Designing a minibinder against a Streptomyces immunity protein domain

This site asks a binder to satisfy charged, polar and hydrophobic groups at close quarters. The target, an Immunity protein 30 domain-containing protein from Streptomyces, presents an arginine-rich stretch alongside acidic side chains, leucines and loops with accessible backbone. Any polar group buried against it gives up water and needs a suitable partner in return.

Target sequence: MQSIIEPPGGEGRVEMSESEVYALLINGFREVSTTLDQTLSTLAADPVLDELANRVEPLQESDEIRQAILYVLDSHQEFSGAAEIVQYFADRFQWAWMRDEVEKRYLDCLANRDIRLTRHFERMLEAFSPDWEDRELFPSLDRH

Starting binder, a helical protein of 73 residues: SKIELKESLAQLDRAFERGPDLGEILQMIINLYLKLIEGAEPEEKEKLIEELFEVIERFLEYYEEEEEEEEKR

The predicted pose of the binder on its target:
Amino acid sequence: MQSIIEPPGGEGRVEMSESEVYALLINGFREVSTTLDQTLSTLAADPVLDELANRVEPLQESDEIRQAILYVLDSHQEFSGAAEIVQYFADRFQWAWMRDEVEKRYLDCLANRDIRLTRHFERMLEAFSPDWEDRELFPSLDRH
Amino acid sequence: SKIELKESLAQLDRAFERGPDLGEILQMIINLYLKLIEGAEPEEKEKLIEELFEVIERFLEYYEEEEEEEEKR
Repeated sequence: MQSIIEPPGGEGRVEMSESEVYALLINGFREVSTTLDQTLSTLAADPVLDELANRVEPLQESDEIRQAILYVLDSHQEFSGAAEIVQYFADRFQWAWMRDEVEKRYLDCLANRDIRLTRHFERMLEAFSPDWEDRELFPSLDRH
Repeated sequence: SKIELKESLAQLDRAFERGPDLGEILQMIINLYLKLIEGAEPEEKEKLIEELFEVIERFLEYYEEEEEEEEKR
């Protein structure tokens, strides 16, 4: 509320520090996970993901976005929606570094014969392909 | 509907990731498909049966890999 006193006509729209970007993403990822836990519906999580992605889209070069994604990739027990989060961002942004990080974890899980995590990262990798099977669960992706 | 099936399979994948027994997950998936097949038009029914067969084959591959790991212990 304090920052709302900024003078009219100023640049009060959006100015986020990099640390604010990381916190925004992590809090958004928790909101996605809570939505999935409460609704059991990816369709219900889609608008939450869309709003979150819209807020960070102008900041795609930020290292904080990379760090938040890497944290989610390594914290599947903390984020019940980790796969859906990564699927959405994979389709929407198509970042090559992100595919590389998912693929690295997939191959590591495969080599270690970790069947559950292999499927987890496989679901994420699929979303980098055009017309991937579960894209219909994220209708907001058709608007981008 | 096809969307309800995709929603349910995504939910089962989330549950599989977090550690339920593979046999319980397979049973849940089979029950879901049987409900949808029961209500489907003949053309959709055939497609769902083919999909179910493919899902069962995939889970059987996972199950064999899990048993091999247990036998190595």

All structures here are computed, and the effect of each replacement is inferred from the predicted interface rather than measured. Each design modifies the best one so far, called the incumbent, and is compared with it.

1. Glu7Asp shortens an acidic side chain in the binder's first helix. Glu7 hydrogen-bonds to target Ser41 and the backbone of Thr42 and Leu43, and rests against Leu137. The replacement is predicted to be highly advantageous, and this design becomes the incumbent. Asp7 keeps the bonds to Ser41 and the Thr42 backbone, and still touches Leu43 and Leu137. Nearby, binder Ile3 reaches target Leu137, binder Lys6 pairs with Glu136 and binder Gln11 bonds to Thr42, although binder Asp13 and Arg14 lose salt bridges. The shorter side chain may let the helix settle more favorably while preserving its polar anchor.

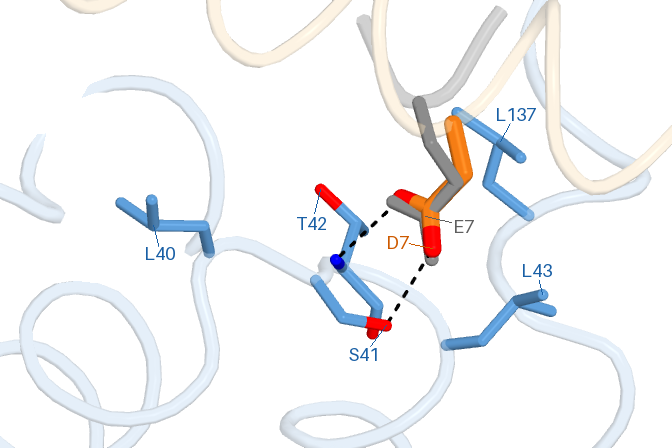
Glu7Asp, with the old side chain in gray, the new one in orange, and target Leu40, Ser41, Thr42, Leu43 and Leu137 in blue. Here and below, any dashes link polar atoms that lie close in one sampled model; the discussion ignores those that don't recur across predictions.

2. Asp7Trp puts a large aromatic ring in place of the carboxylate that bonds to target Ser41 and Thr42. This is expected to hurt badly, so Asp7 stays. No reliable pose emerges from which to read new contacts. Tryptophan probably fits poorly here, and it cannot accept hydrogen bonds as either acid does.

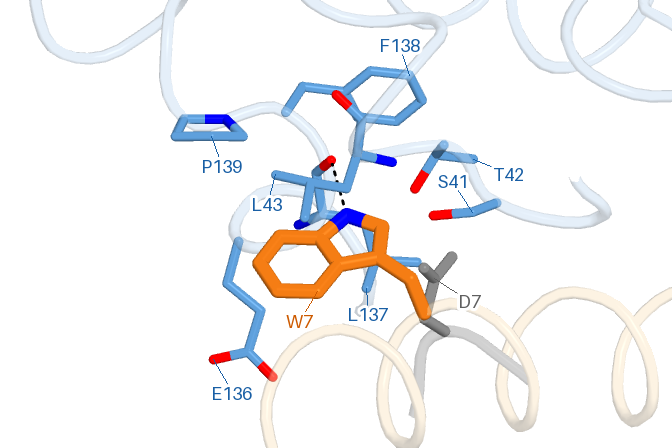
Asp7Trp beside target Ser41, Thr42, Leu43 and Leu137.

3. Arg14Glu reverses a charge in the first helix. In the incumbent, Arg14 forms a salt bridge with target Asp37, hydrogen-bonds to the backbone of Leu36 and Ser80, and lies against Glu84. The reversal is predicted to be severely damaging and is dropped. The binder's placement becomes uncertain, but a likely cause is that glutamate cannot donate bonds to backbone carbonyls and would face acidic neighbors.

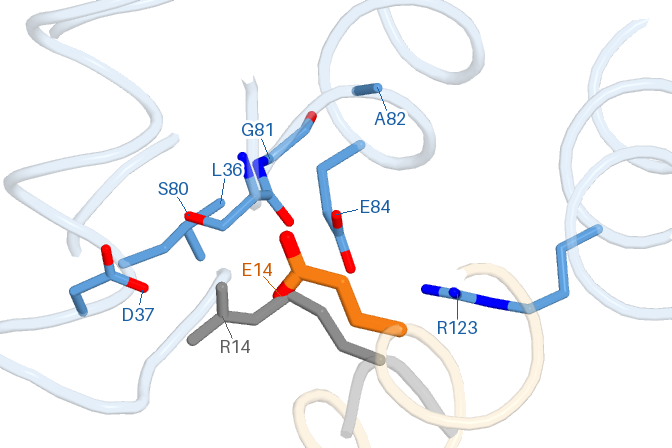
Arg14Glu laid onto the incumbent's pose, with target Leu36, Asp37, Ser80 and Glu84.

4. Tyr62Phe removes a hydroxyl in the binder's third helix, where Tyr62 only grazes target Ile115 and Arg119. The change is predicted to be very harmful, and tyrosine is retained. Phe62 sits against Ile115, and binder Arg14 gains a salt bridge with target Glu84. These contacts do not explain the loss.

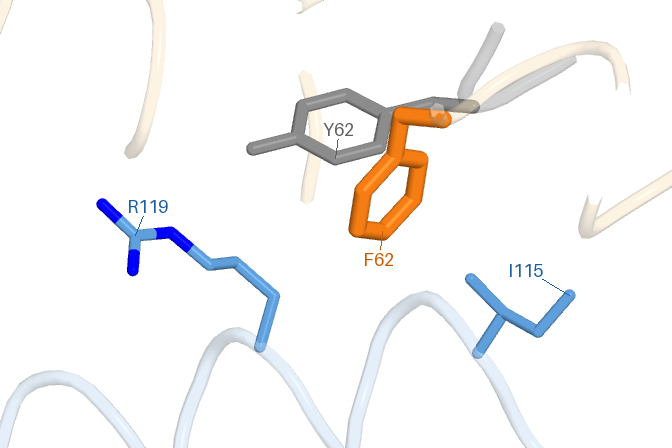
Tyr62Phe next to target Ile115 and Arg119.

5. Ala10Tyr enlarges a first-helix residue that makes only faint contact with target Thr42, Arg123, Asp134 and Leu137. It is predicted to be tolerated, with no clear change, and the incumbent stands. Tyr10 lies against target Thr42, Glu84, Asp134 and Leu137 and hydrogen-bonds to Gln87. Other contacts shift: binder Asp13 gains a salt bridge with target Arg123, while binder Lys6 loses its bridge to Asp134. The gains and losses may roughly cancel.

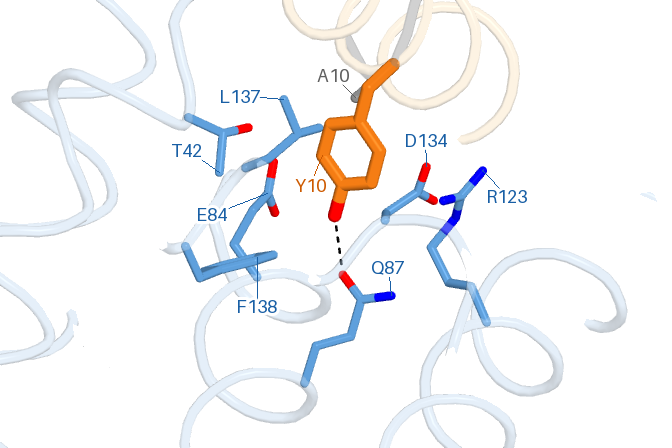
Ala10Tyr among target Thr42, Glu84, Gln87, Asp134 and Leu137.

6. Ala10Arg + Glu66Tyr changes both contacting helices. Ala10 brushes the target near Asp134, while Glu66, in the third helix, rests on target Ile115 and forms a salt bridge with Arg116. Together the replacements are expected to hurt, and neither is kept. Arg10 pairs with target Glu84 and Asp134 and bonds to Gln87, but it also approaches the positive Arg123. Tyr66 hardly reaches Arg116. Either charge repulsion or the lost bridge to Arg116 could contribute, and this design cannot separate them.

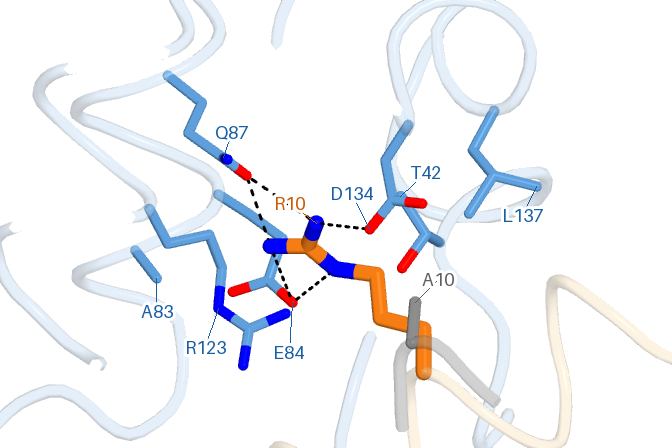
Ala10Arg with target Glu84, Gln87, Arg123 and Asp134.

7. Lys6Met + Asp7Glu alters neighbors in the first helix. Lys6 forms salt bridges with target Asp134 and Glu136 and bonds to the Glu133 backbone, while Asp7 engages Ser41 and Thr42. The pair is predicted to be harmful and is set aside. Met6 touches Asp134, Glu136 and Leu137 without polar bonds. Glu7 recovers its bond to the target's Leu43 backbone, but binder Ile3 loses its packing. Undoing the first design's replacement could account for the decline, although methionine's share is unknown.

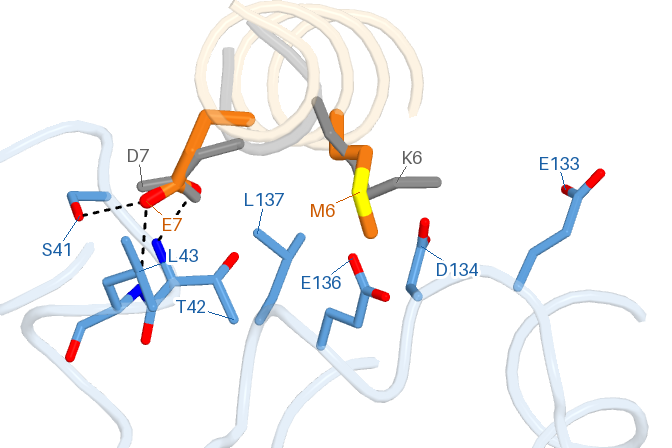
Lys6Met + Asp7Glu near target Ser41, Thr42, Leu43, Asp134, Glu136 and Leu137.

8. Lys6Tyr exchanges the same lysine, with its bonds to target Glu133, Asp134 and Glu136, for an aromatic residue. The replacement is predicted to be damaging, leaving the incumbent in place. Tyr6 makes only glancing contact with Glu136 and Leu137. It gives up lysine's polar bonds, but the cost could also come from accommodating a bulky ring.

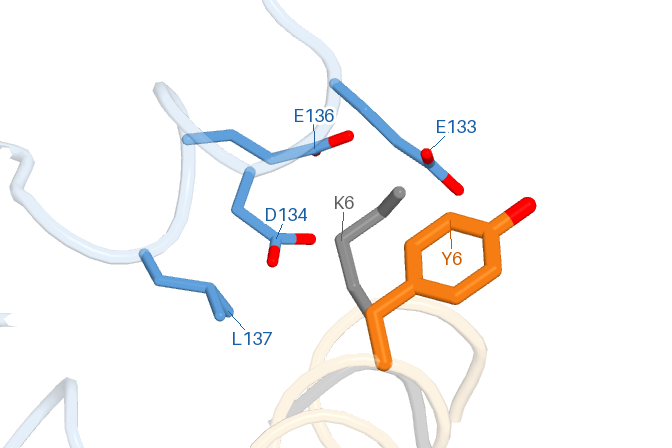
Lys6Tyr facing target Glu133, Asp134, Glu136 and Leu137.

9. Arg14Asn substitutes a short, neutral amide for the arginine that reaches target Leu36, Asp37 and Ser80. This is expected to hurt greatly, and Arg14 remains. Asn14 hydrogen-bonds to target Glu84 and Arg123 instead, and binder Glu66 loses its packing against target Arg116. Hydrogen bonding alone apparently cannot replace arginine's reach and positive charge.

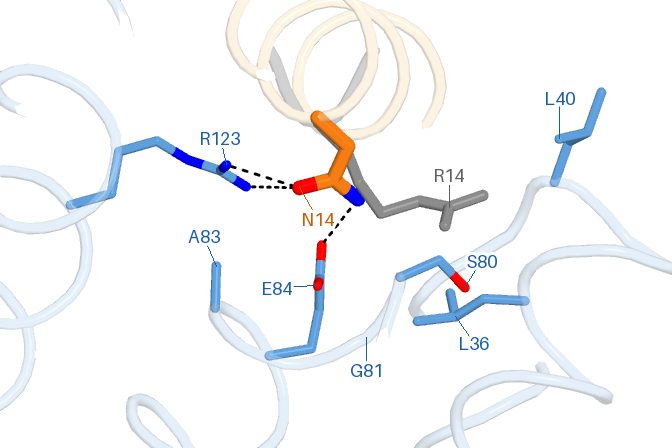
Arg14Asn with target Leu36, Ser80, Glu84 and Arg123.

10. Gln11Tyr + Arg14Phe places aromatic rings on successive turns of the first helix. Gln11 touches target Leu40 and Ser41 and bonds to Thr42, and Arg14 holds its network around Asp37 and Ser80. The combination is predicted to be highly damaging and is discarded. The modelled complex is too uncertain to assign contacts. Losing arginine may be enough, given the other results at position 14, so little can be concluded about Tyr11.

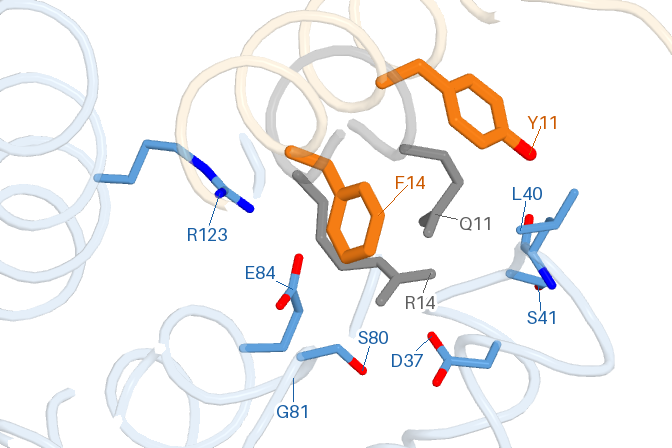
Gln11Tyr + Arg14Phe laid onto the incumbent's pose, with target Asp37, Leu40, Ser41, Ser80 and Glu84.

11. Lys6Pro puts proline near the start of the first helix, removing the amine that pairs with target Asp134 and Glu136. It is predicted to be harmless but brings no clear gain, so it is not adopted. Pro6 just skims Glu136 and Leu137, binder Ile3 loses its packing, and binder Asp7 gains a bond to the target's Leu43 backbone. Lysine's salt bridges therefore seem dispensable. The contacts leave it unclear why proline fares better than tyrosine.

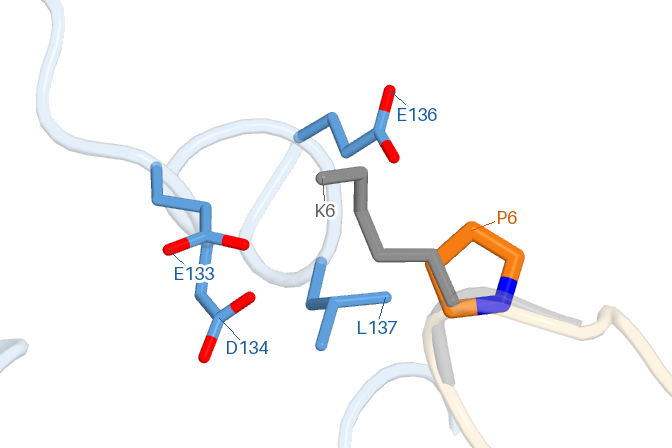
Lys6Pro alongside target Glu133, Asp134, Glu136 and Leu137.

12. Arg14His offers an imidazole ring where arginine bonds to target Leu36, Asp37 and Ser80. The replacement is predicted to be very harmful and is not carried forward. No trustworthy pose is available. Histidine is shorter and mostly uncharged at neutral pH, which again suggests that this position needs a long, positive hydrogen-bond donor.

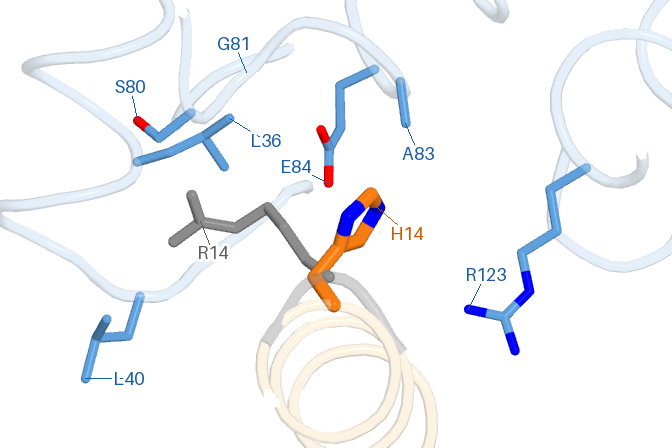
Arg14His near target Leu36, Ser80, Glu84 and Arg123.

13. Glu66Ser trims the third-helix glutamate that lies against target Ile115 and pairs with Arg116. This is expected to hurt, so Glu66 stays. Ser66 hydrogen-bonds to Arg116 but provides neither the salt bridge nor the packing. A longer, negative side chain probably suits that arginine better, which is also consistent with the design containing Tyr66.

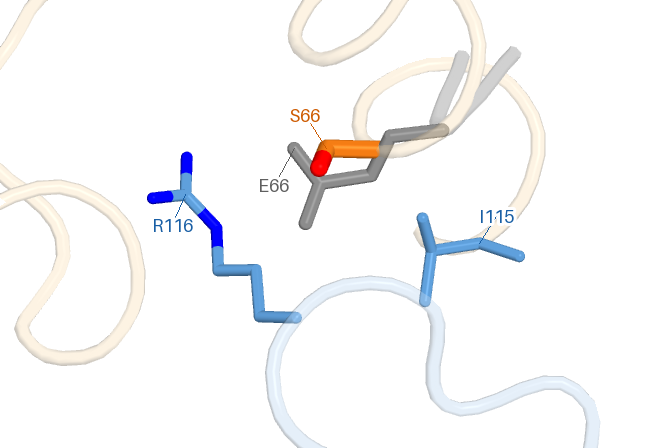
Glu66Ser beside target Ile115 and Arg116.

14. Glu69Val introduces a small hydrophobic residue late in the third helix, where Glu69 touches target Arg113 and forms a salt bridge with it. The replacement is predicted to be helpful, and Val69 joins Asp7 in the incumbent. Valine keeps the packing against Arg113 without the charge pair. An exposed salt bridge can be worth little, and removing a charge may ease repulsion in this glutamate-rich helix, though the contacts alone do not establish the cause.

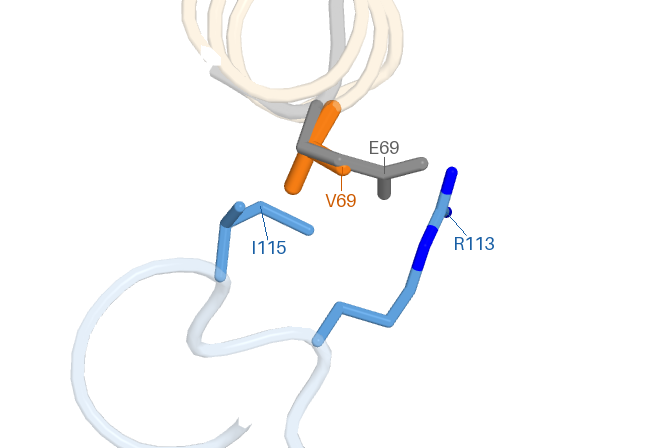
Glu69Val with target Arg113 and Ile115.

15. Val69Pro replaces the valine now resting against target Arg113. Proline here is predicted to be harmful, and valine is kept. Pro69 has only marginal contact with Arg113. Because proline lacks a backbone amide hydrogen, it may distort the end of the helix and loosen that packing.

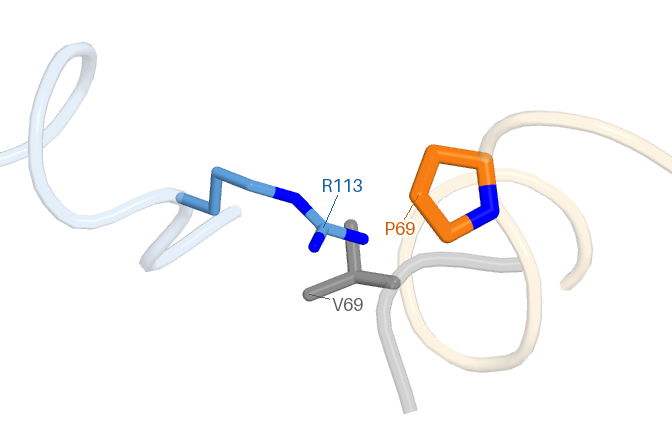
Val69Pro beside target Arg113, with the old binder laid onto the new pose.

16. Lys6Leu + Glu17Leu makes two charged positions in the first helix hydrophobic. Lys6 engages target Glu133, Asp134 and Glu136, while Glu17 bonds to target His120 and pairs with Arg123. The combination is predicted to be advantageous, and both replacements enter the incumbent. Leu6 rests on Glu133 and Leu137, and Leu17 nestles among target His76, Arg116, Leu117 and His120. Binder Asp13 takes over the pairing with Arg123, and binder Arg14 trades its bridge to target Asp37 for Glu84. The broader packing at position 17 is a plausible source of the gain, but neither leucine is tested alone.

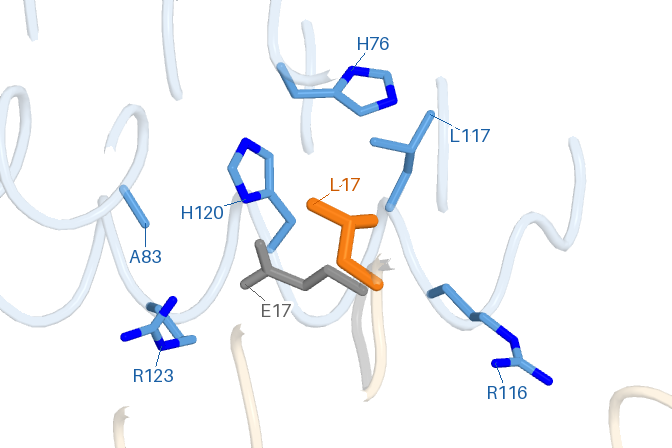
Glu17Leu among target His76, Arg116, Leu117, His120 and Arg123.

17. Ala10Gln adds a flexible amide where alanine lightly contacts target Thr42, Glu84, Arg123, Asp134 and Leu137. It is expected to hurt severely, and alanine is retained. Gln10 bonds to Thr42 and Arg123, while binder Arg14 loses its bond to Thr42 and binder Asp13 its bridge to Arg123. Glutamine may be competing with its neighbors for partners. Size alone is an unlikely explanation, since the larger tyrosine is tolerated in an earlier incumbent.

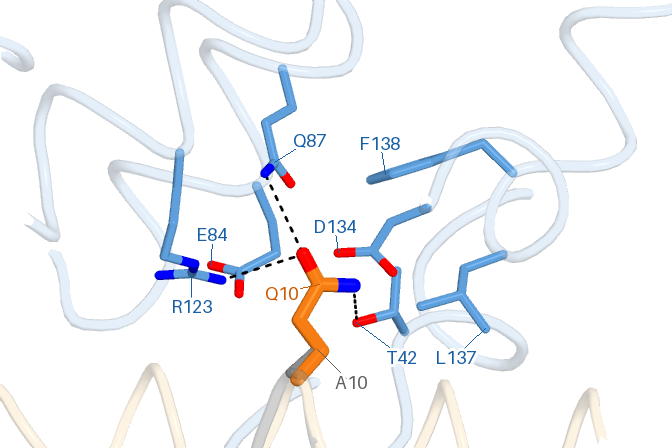
Ala10Gln with target Thr42, Glu84, Arg123 and Leu137.

The best design overall is design 16, which carries Lys6Leu + Glu7Asp + Glu17Leu + Glu69Val. Relative to the start, this set is predicted to be highly advantageous, and its interface is modelled with confidence.

Final sequence: SKIELLDSLAQLDRAFLRGPDLGEILQMIINLYLKLIEGAEPEEKEKLIEELFEVIERFLEYYEEEEEVEEKR

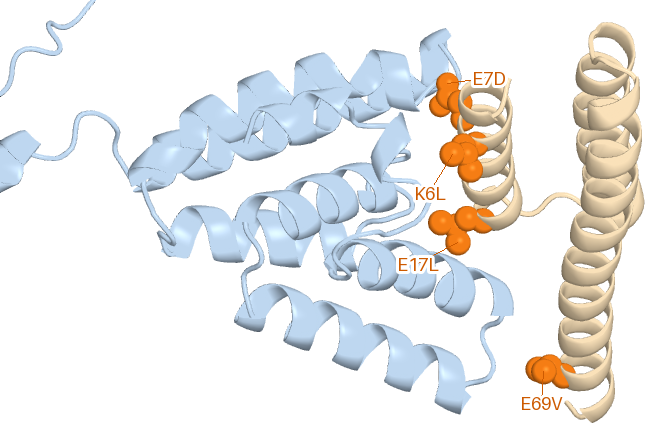
The final complex, with the target in pale blue, the binder in pale orange, and binder Leu6, Asp7, Leu17 and Val69 as orange spheres.

The predictions favor a binder anchored by polar residues in its first helix. Position 7 does best with a short acid, aspartate, bonding to target Ser41 and the Thr42 backbone. Position 14 calls for arginine near target Leu36 and Glu84, as every design lacking it fares far worse. Around these anchors, leucines at positions 6 and 17 are favored as a pair, the first beside target Leu137 and the second among His76, Leu117 and His120. Binder Asp13 pairs with target Arg119 and Arg123 in the final model, although its importance is untested.

In the third helix, the predictions favor tyrosine with its hydroxyl at position 62, glutamate at 66 facing target Arg116, and valine at 69 against target Arg113. They argue against tryptophan at binder position 7, tyrosine at 6, glutamine at 10 and proline at 69. Alanine is sufficient at position 10, where larger side chains add contacts but no design containing them is predicted to bind better.